# A minibinder against an Amycolatopsis cellulose-binding protein

The target is a cellulose-binding protein from *Amycolatopsis*, or possibly one domain of it.

Target sequence: MPTVLRQISTSASPTTAAPKTTAATSQTQVAAPPAPVASCTVHYAVTDQWNNGFTAGVAVTNTGNQTIEPWTAGWTFTAGQRVTHSWNGDYSQSGSRVTMKAVSYNLTLAPGATVNIGFNGAFDHGNPTPVGFTLNGASCGTN

The binder is a helical miniprotein of 80 residues.

Starting sequence: STLEAILEVMLRVRQIPDKAEARREARELVLAKAEAQGIDPEDFDVEAFASFLVNVPEYESREQARREVEDYLRKMGLIQ

This is the structural model for those sequences.
């Protein structure tokens, strides 16, 4: 695997392309691992809504090349919504953050496969789409 | 039993391809079952339950479906 050295390219250079100092670095500190190209995508849809409740579907696709077992999905509500019941996933919620874990019959999420999570929830002041979708801690793209 | 009656509702409404029609039918059947069993429809969220019955996916086995329905009913206090 080729070693990728990030020269001091000047993100700061707000255009100051000062001479590039190749004071090399004897070690480029490994920054936090580069965010991978998203290896998952999530489609979130509210499929029913009534007074202060709703049903949503969460389709999570493993777009990477590694099998995931067991999978854990997550997302953050932005308007105080709460999960009240789920299927195809076992939920927990701490504040705005939802964690949805695989259940005994759908533990494996192979490359290219999709799990379709469903849940009922409650809301008070609007029901916007959540943010921060993750799969086993990695950020997912949305579609 | 209540569980078996609800499983039949779920299997019936999932045959209906139009989801809005399926949900309306699920609601009507659930209300009828509640009345027949003396359960006050204001004691549970009928809309949420009907939506659950329509939106739960088909499982590989009836046993999986039974467990999900049973779990829902227990969490809602509709069965022991």
């Amino acid at each position: 695997m080729p070693t990728v050295l990030r020269q001091i390219s000047t993100s700061a250079s707000p255009t100051t392309a000062a001479p590039k100092t190749t004071a090399a670095t004897s070690q480029t500190q490994v920054a936090a691992p580069p965010a991978p190209v998203a290896s998952c995508t999530v489609h979130y849809a509210v499929t029913d809504q009534w007074n202060n409740g709703f049903t949503a579907g969460v389709a999570v696709t493993n777009t990477g090349n590694q099998t995931i077992e067991p999978w854990t999905a997550g997302w953050t509500f932005t308007a105080g919504q709460r999960v009240t019941h789920s299927w195809n996933g076992d939920y927990s919620q701490s504040g705005s953050r939802v964690t949805m874990k695989a259940v005994s019959y759908n533990l494996t999420l192979a490359p290219g496969a999709t799990v379709n999570i469903g849940f009922n929830g409650a809301f008070d002041h609007g029901n916007p789409t959540p943010v921060g979708f993750t799969l086993n801690g990695a950020s997912c793209g949305t579609n | 039993s209540t569980l078996e009656a609800i499983l039949e509702v779920m299997l019936r409404v999932r045959q209906i391809p139009d989801k809005a029609e399926a949900r309306r039918e699920a609601r009507e059947l659930v209300l009828a079952k509640a009345e027949a069993q003396g359960i006050d429809p204001e004691d549970f969220d009928v809309e949420a339950f009907a939506s659950f019955l329509v939106n739960v996916p088909e499982y590989e086995s009836r046993e999986q479906a039974r467990r999900e329905v049973e779990d829902y009913l227990r969490k809602m206090g509709l069965i022991q």

The site on the target consists mostly of strand residues (Thr47, Asp48, Trp50, Thr55, Thr84, His85, Ser86, Trp87 and Asn120), with Asn88 and Tyr105 in loops. All structures and binding effects here are computed, and none is measured. Each mutant is made from the best design so far, the incumbent, and compared with it.

## R23M

The R23M mutant is predicted to bind far less avidly than the incumbent, the starting design. Binder Arg23, in helix 2, lies against target Asp48 and forms a salt bridge with it. Methionine has no charge to offer, and the mutant cannot be placed reliably on the target.

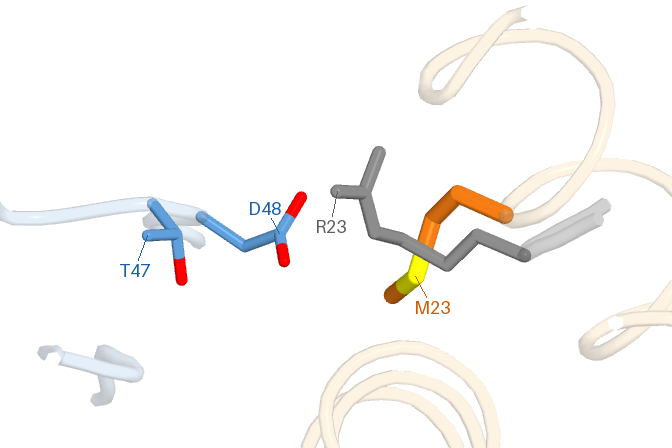
R23M near target Thr47 and Asp48, with the old side chain gray, the new one orange and target residues blue. Dashes in these pictures mark polar contacts in a single prediction; the discussion ignores those that don't recur across predictions.

## S51Y

Benchmarked against the incumbent, S51Y ranks far lower for predicted binding. Binder Ser51, in helix 3, hydrogen-bonds to target Asp48 and Thr55 while resting against Trp50. The mutant has no dependable pose, plausibly because tyrosine cannot fit where serine's short hydroxyl group does.

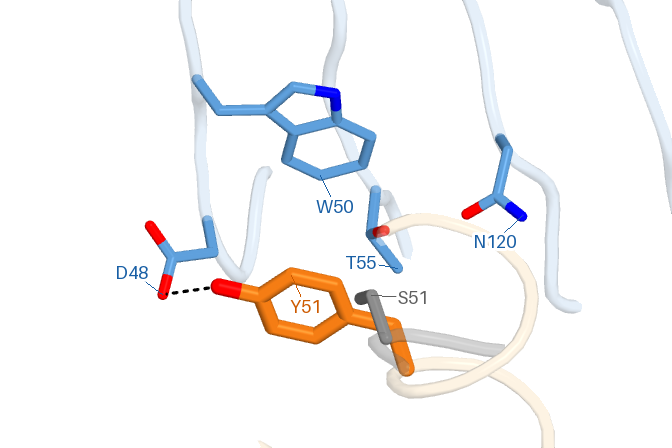
S51Y with target Asp48, Trp50, Thr55 and Asn120.

## D45F

According to the prediction, D45F binds far worse than the incumbent. Binder Asp45 sits in a loop and only grazes target Trp50, and the mutant's placement is uncertain. The contacts do not explain so large a loss.

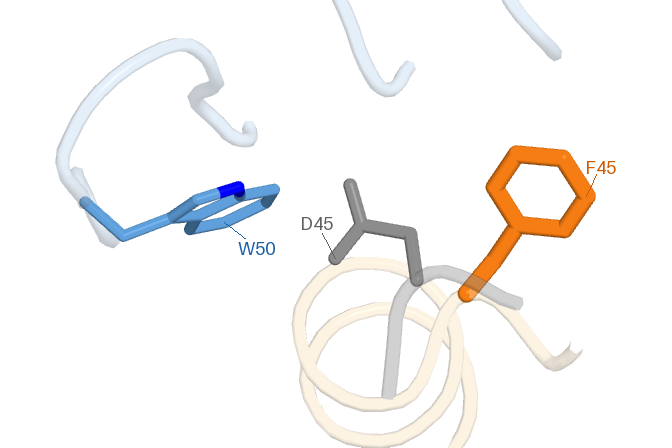
D45F beside target Trp50.

## R23N

With R23N, the binder's modelled hold on the target is looser. Short, neutral asparagine cannot replace the salt bridge to target Asp48, and no clear binding arrangement emerges.

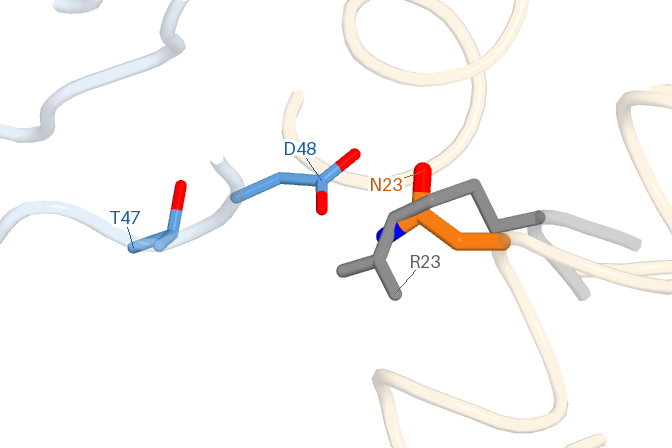
R23N near target Thr47 and Asp48.

## Y59L

Y59L is predicted to roughly preserve the incumbent's affinity. Binder Tyr59, in a loop, leans on target Tyr105, whereas leucine finds no lasting contact. Elsewhere, binder Met76 gains contact with target His85. The contact between the tyrosines appears dispensable or compensated, and the incumbent stays.

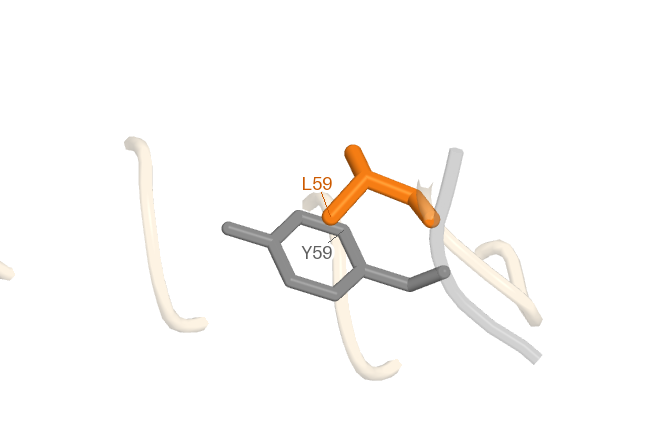
Y59L, with the old binder laid onto the new pose and no target residue close enough to draw.

## Y72N

As far as predicted binding goes, Y72N is detrimental. Binder Tyr72, in helix 4, rests against target His85. Asparagine probably offers too little surface to cover that ring, though the mutant's pose is too uncertain to confirm this.

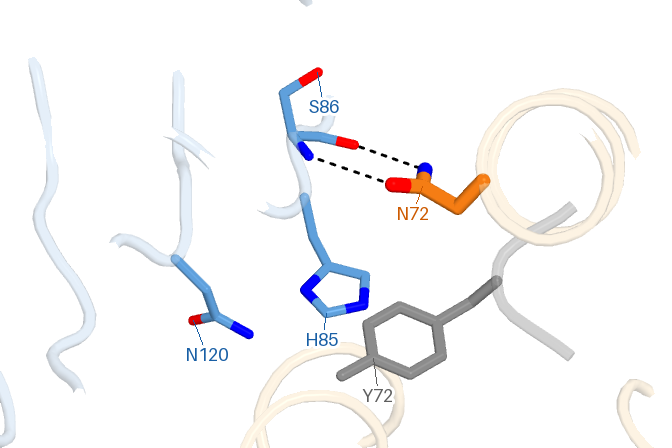
Y72N with target His85, Ser86 and Asn120.

## K75N

The K75N mutant is expected to bind about as well as the incumbent. Binder Lys75, in helix 4, brushes target His85, and asparagine turns this into a hydrogen bond. Binder Asn55 meanwhile loses its packing against target Trp87, which may offset the gain. The mutation is not kept.

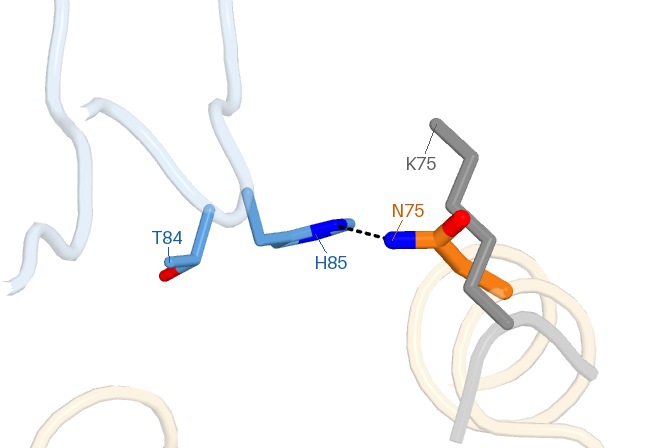
K75N near target Thr84 and His85.

## E47W

Set against the incumbent, E47W ranks about equally for computed binding. Both glutamate and tryptophan at this helix 3 position lie against target Trp50. Binder Asp45 gains packing and a hydrogen bond with Trp50, and binder Ser51 settles against target Thr55, but binder Val56 loses contact with target Trp87. The exchange brings no evident benefit, so Glu47 stays in the binder.

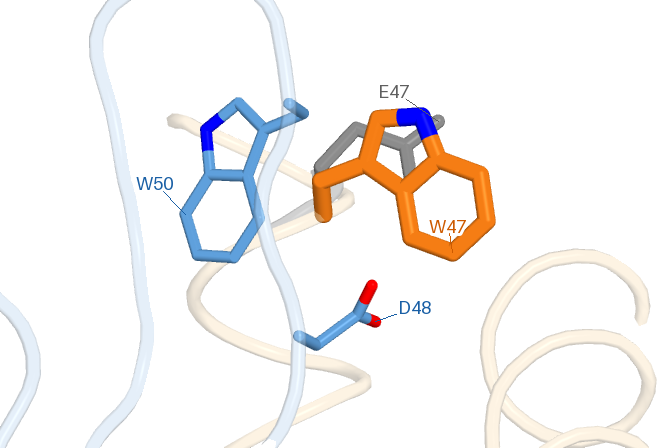
E47W with target Asp48 and Trp50.

## R23Q

The prediction has R23Q binding far worse than the incumbent. Glutamine cannot form the salt bridge to target Asp48, and the pose is unresolved. Methionine, asparagine and glutamine all fall short, suggesting that arginine's charge matters. The contacts do not show why asparagine costs less.

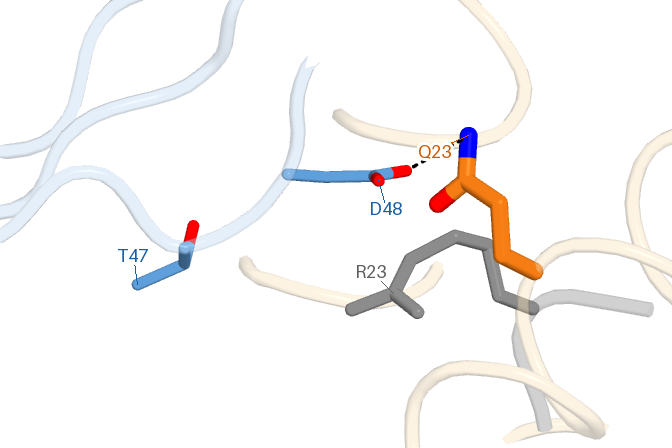
R23Q near target Thr47 and Asp48.

## F52E

The mutation F52E leaves the binder's predicted hold much looser. Binder Phe52, in helix 3, nestles against target His85 and Trp87. Glutamate would put a charge among those rings, probably at a high cost in lost hydration, and the mutant has no trustworthy pose.

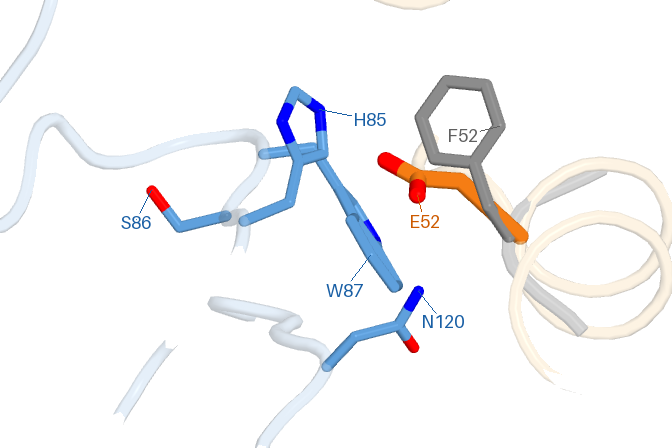
F52E, laid onto the earlier design's pose, with target His85, Ser86, Trp87 and Asn120.

## F52S

Compared with the incumbent, F52S is predicted to reduce affinity sharply. Serine removes the ring that meets target His85 and Trp87, and placement is again unreliable. Since serine is neutral, losing the large nonpolar side chain seems damaging even without added charge.

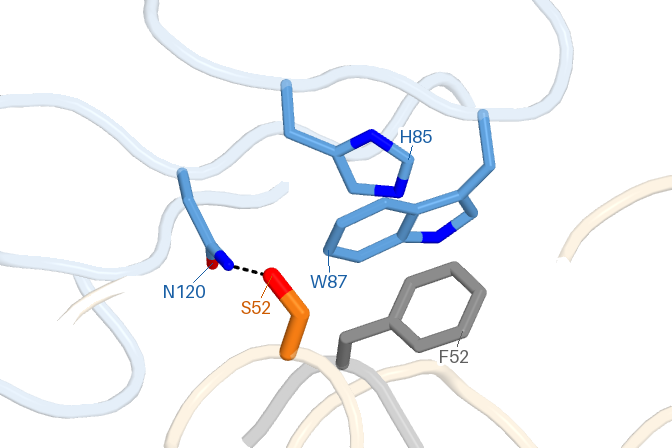
F52S with target His85, Trp87 and Asn120.

## N55F

For predicted binding, N55F is strongly beneficial. Binder Asn55, in helix 3, touches target Thr55 and Trp87, with a backbone hydrogen bond to the latter. Phenylalanine gives these up and lies across target Thr47 and Asp48 instead. Its broad ring may cover that strand surface well and shelter the nearby salt bridge from water. This mutant becomes the incumbent.

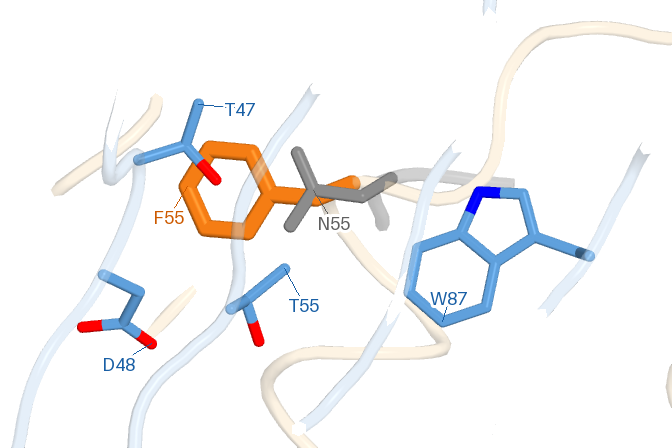
N55F with target Thr47, Asp48, Thr55 and Trp87.

## E68H

The E68H mutant is expected to bind more avidly than the incumbent. Binder Glu68, in helix 4, hydrogen-bonds to target Tyr105, while histidine only skims Trp87, Asn88 and Tyr105. Binder Arg67 gains packing against target Tyr105. That contact, or removing a negative charge beside aromatic rings, may account for the gain. E68H is carried forward with N55F.

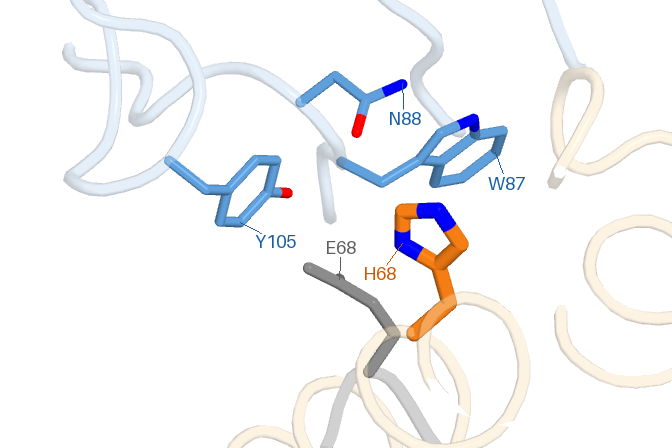
E68H with target Trp87, Asn88 and Tyr105.

## V56G

Benchmarked against the incumbent, V56G ranks far higher for predicted binding. Binder Val56, in a loop, presses on target Trp87, which glycine hardly reaches. Binder Phe52 regains contact with target His85, while binder Ala48 loses its backbone hydrogen bond to target Asn120 and binder Arg67 leaves target Tyr105.

These contacts alone do not explain the size of the gain. Glycine's backbone freedom may let the binder seat itself better. V56G joins N55F and E68H in the incumbent.

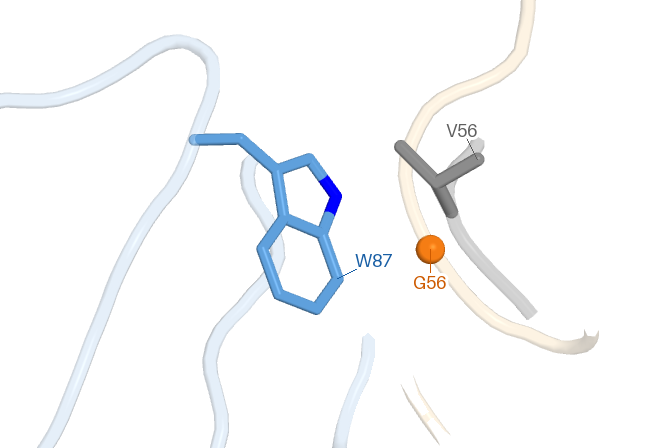
V56G beside target Trp87.

## E47M

With E47M, the modelled hold is neither appreciably tighter nor looser. Methionine meets target Trp50 as glutamate does, and binder Ala48 recovers its backbone hydrogen bond to target Asn120. Together with E47W, this suggests that various sizeable side chains serve here. The incumbent is unchanged.

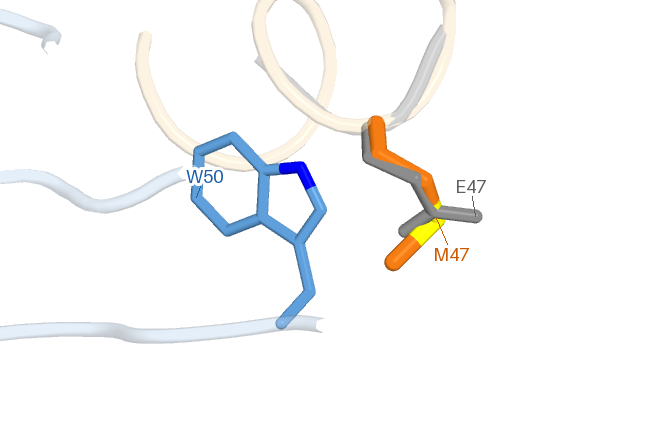
E47M beside target Trp50.

## F52Y

F52Y is predicted to leave affinity close to the incumbent's. Tyrosine keeps phenylalanine's contacts with target His85 and Trp87, so the added hydroxyl appears tolerated without helping. The binder retains Phe52.

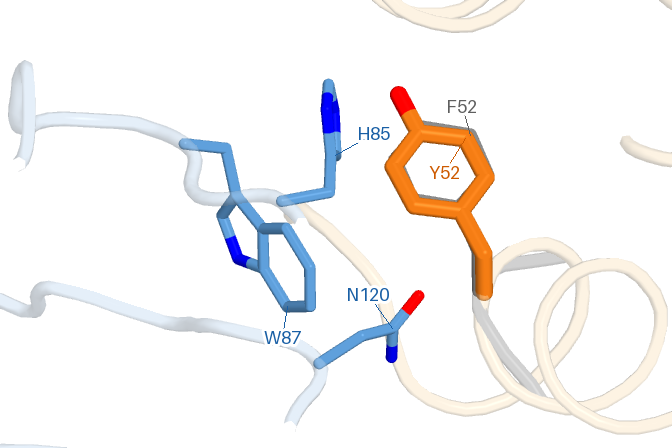
F52Y with target His85, Trp87 and Asn120.

## F52L

As far as computed binding goes, F52L is detrimental. Leucine still reaches target Trp87 but not His85, which also loses packing from binder Lys75 and Met76. New hydrogen bonds, from binder His68 to target His85 and a backbone one between binder Ala48 and target Asn120, do not compensate. An aromatic ring seems better able to span His85 and Trp87.

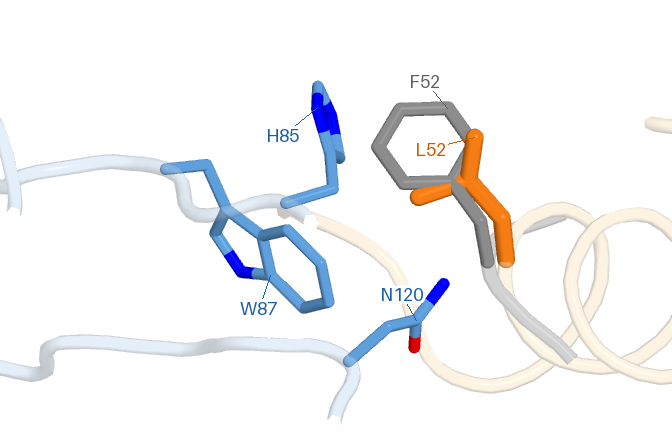
F52L with target His85, Trp87 and Asn120.

## A48L

The A48L mutant is predicted to bind far less avidly than the incumbent. Binder Ala48, in helix 3, sits against target Trp50. Leucine keeps that contact and reaches target Asn120, to which binder Tyr72 now hydrogen-bonds. However, binder Phe52 and Lys75 lose contact with target His85, suggesting that the extra bulk levers the binder off that ring.

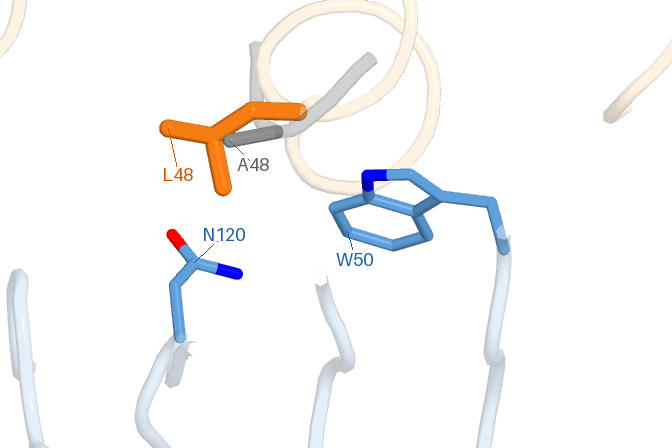
A48L with target Trp50 and Asn120.

## The design with N55F, E68H and V56G

The best design overall carries N55F, E68H and V56G. It ranks far above the start for predicted binding, and its interface is modelled with confidence.

Final sequence: STLEAILEVMLRVRQIPDKAEARREARELVLAKAEAQGIDPEDFDVEAFASFLVFGPEYESREQARRHVEDYLRKMGLIQ

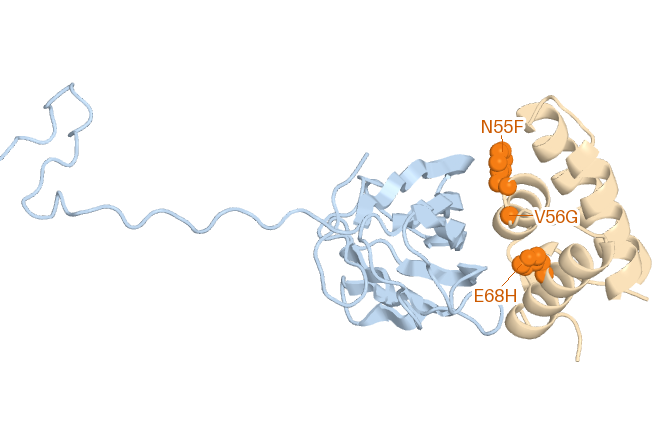
The whole final complex, with the target pale blue, the binder pale orange and the side chains that differ from the start as orange spheres.

## What this target wants from a binder

Around target Asp48, the predictions favor binder Arg23 for a salt bridge, Ser51 for close hydrogen bonds, and Phe55 to cover the strand. At target His85, they favor phenylalanine or tyrosine at binder position 52, which also reaches target Trp87, supported by binder Tyr72. Beside target Trp50, binder position 48 does better small, while position 47 accepts glutamate, methionine or tryptophan. Glycine at binder position 56 and histidine at 68 are preferred despite little direct contact.

The predictions disfavor neutral replacements for binder Arg23, bulk at positions 48 and 51, nonaromatic residues at 52, asparagine at 72 and phenylalanine at 45. Added contacts alone are a poor guide, particularly when they come at the expense of packing around target His85.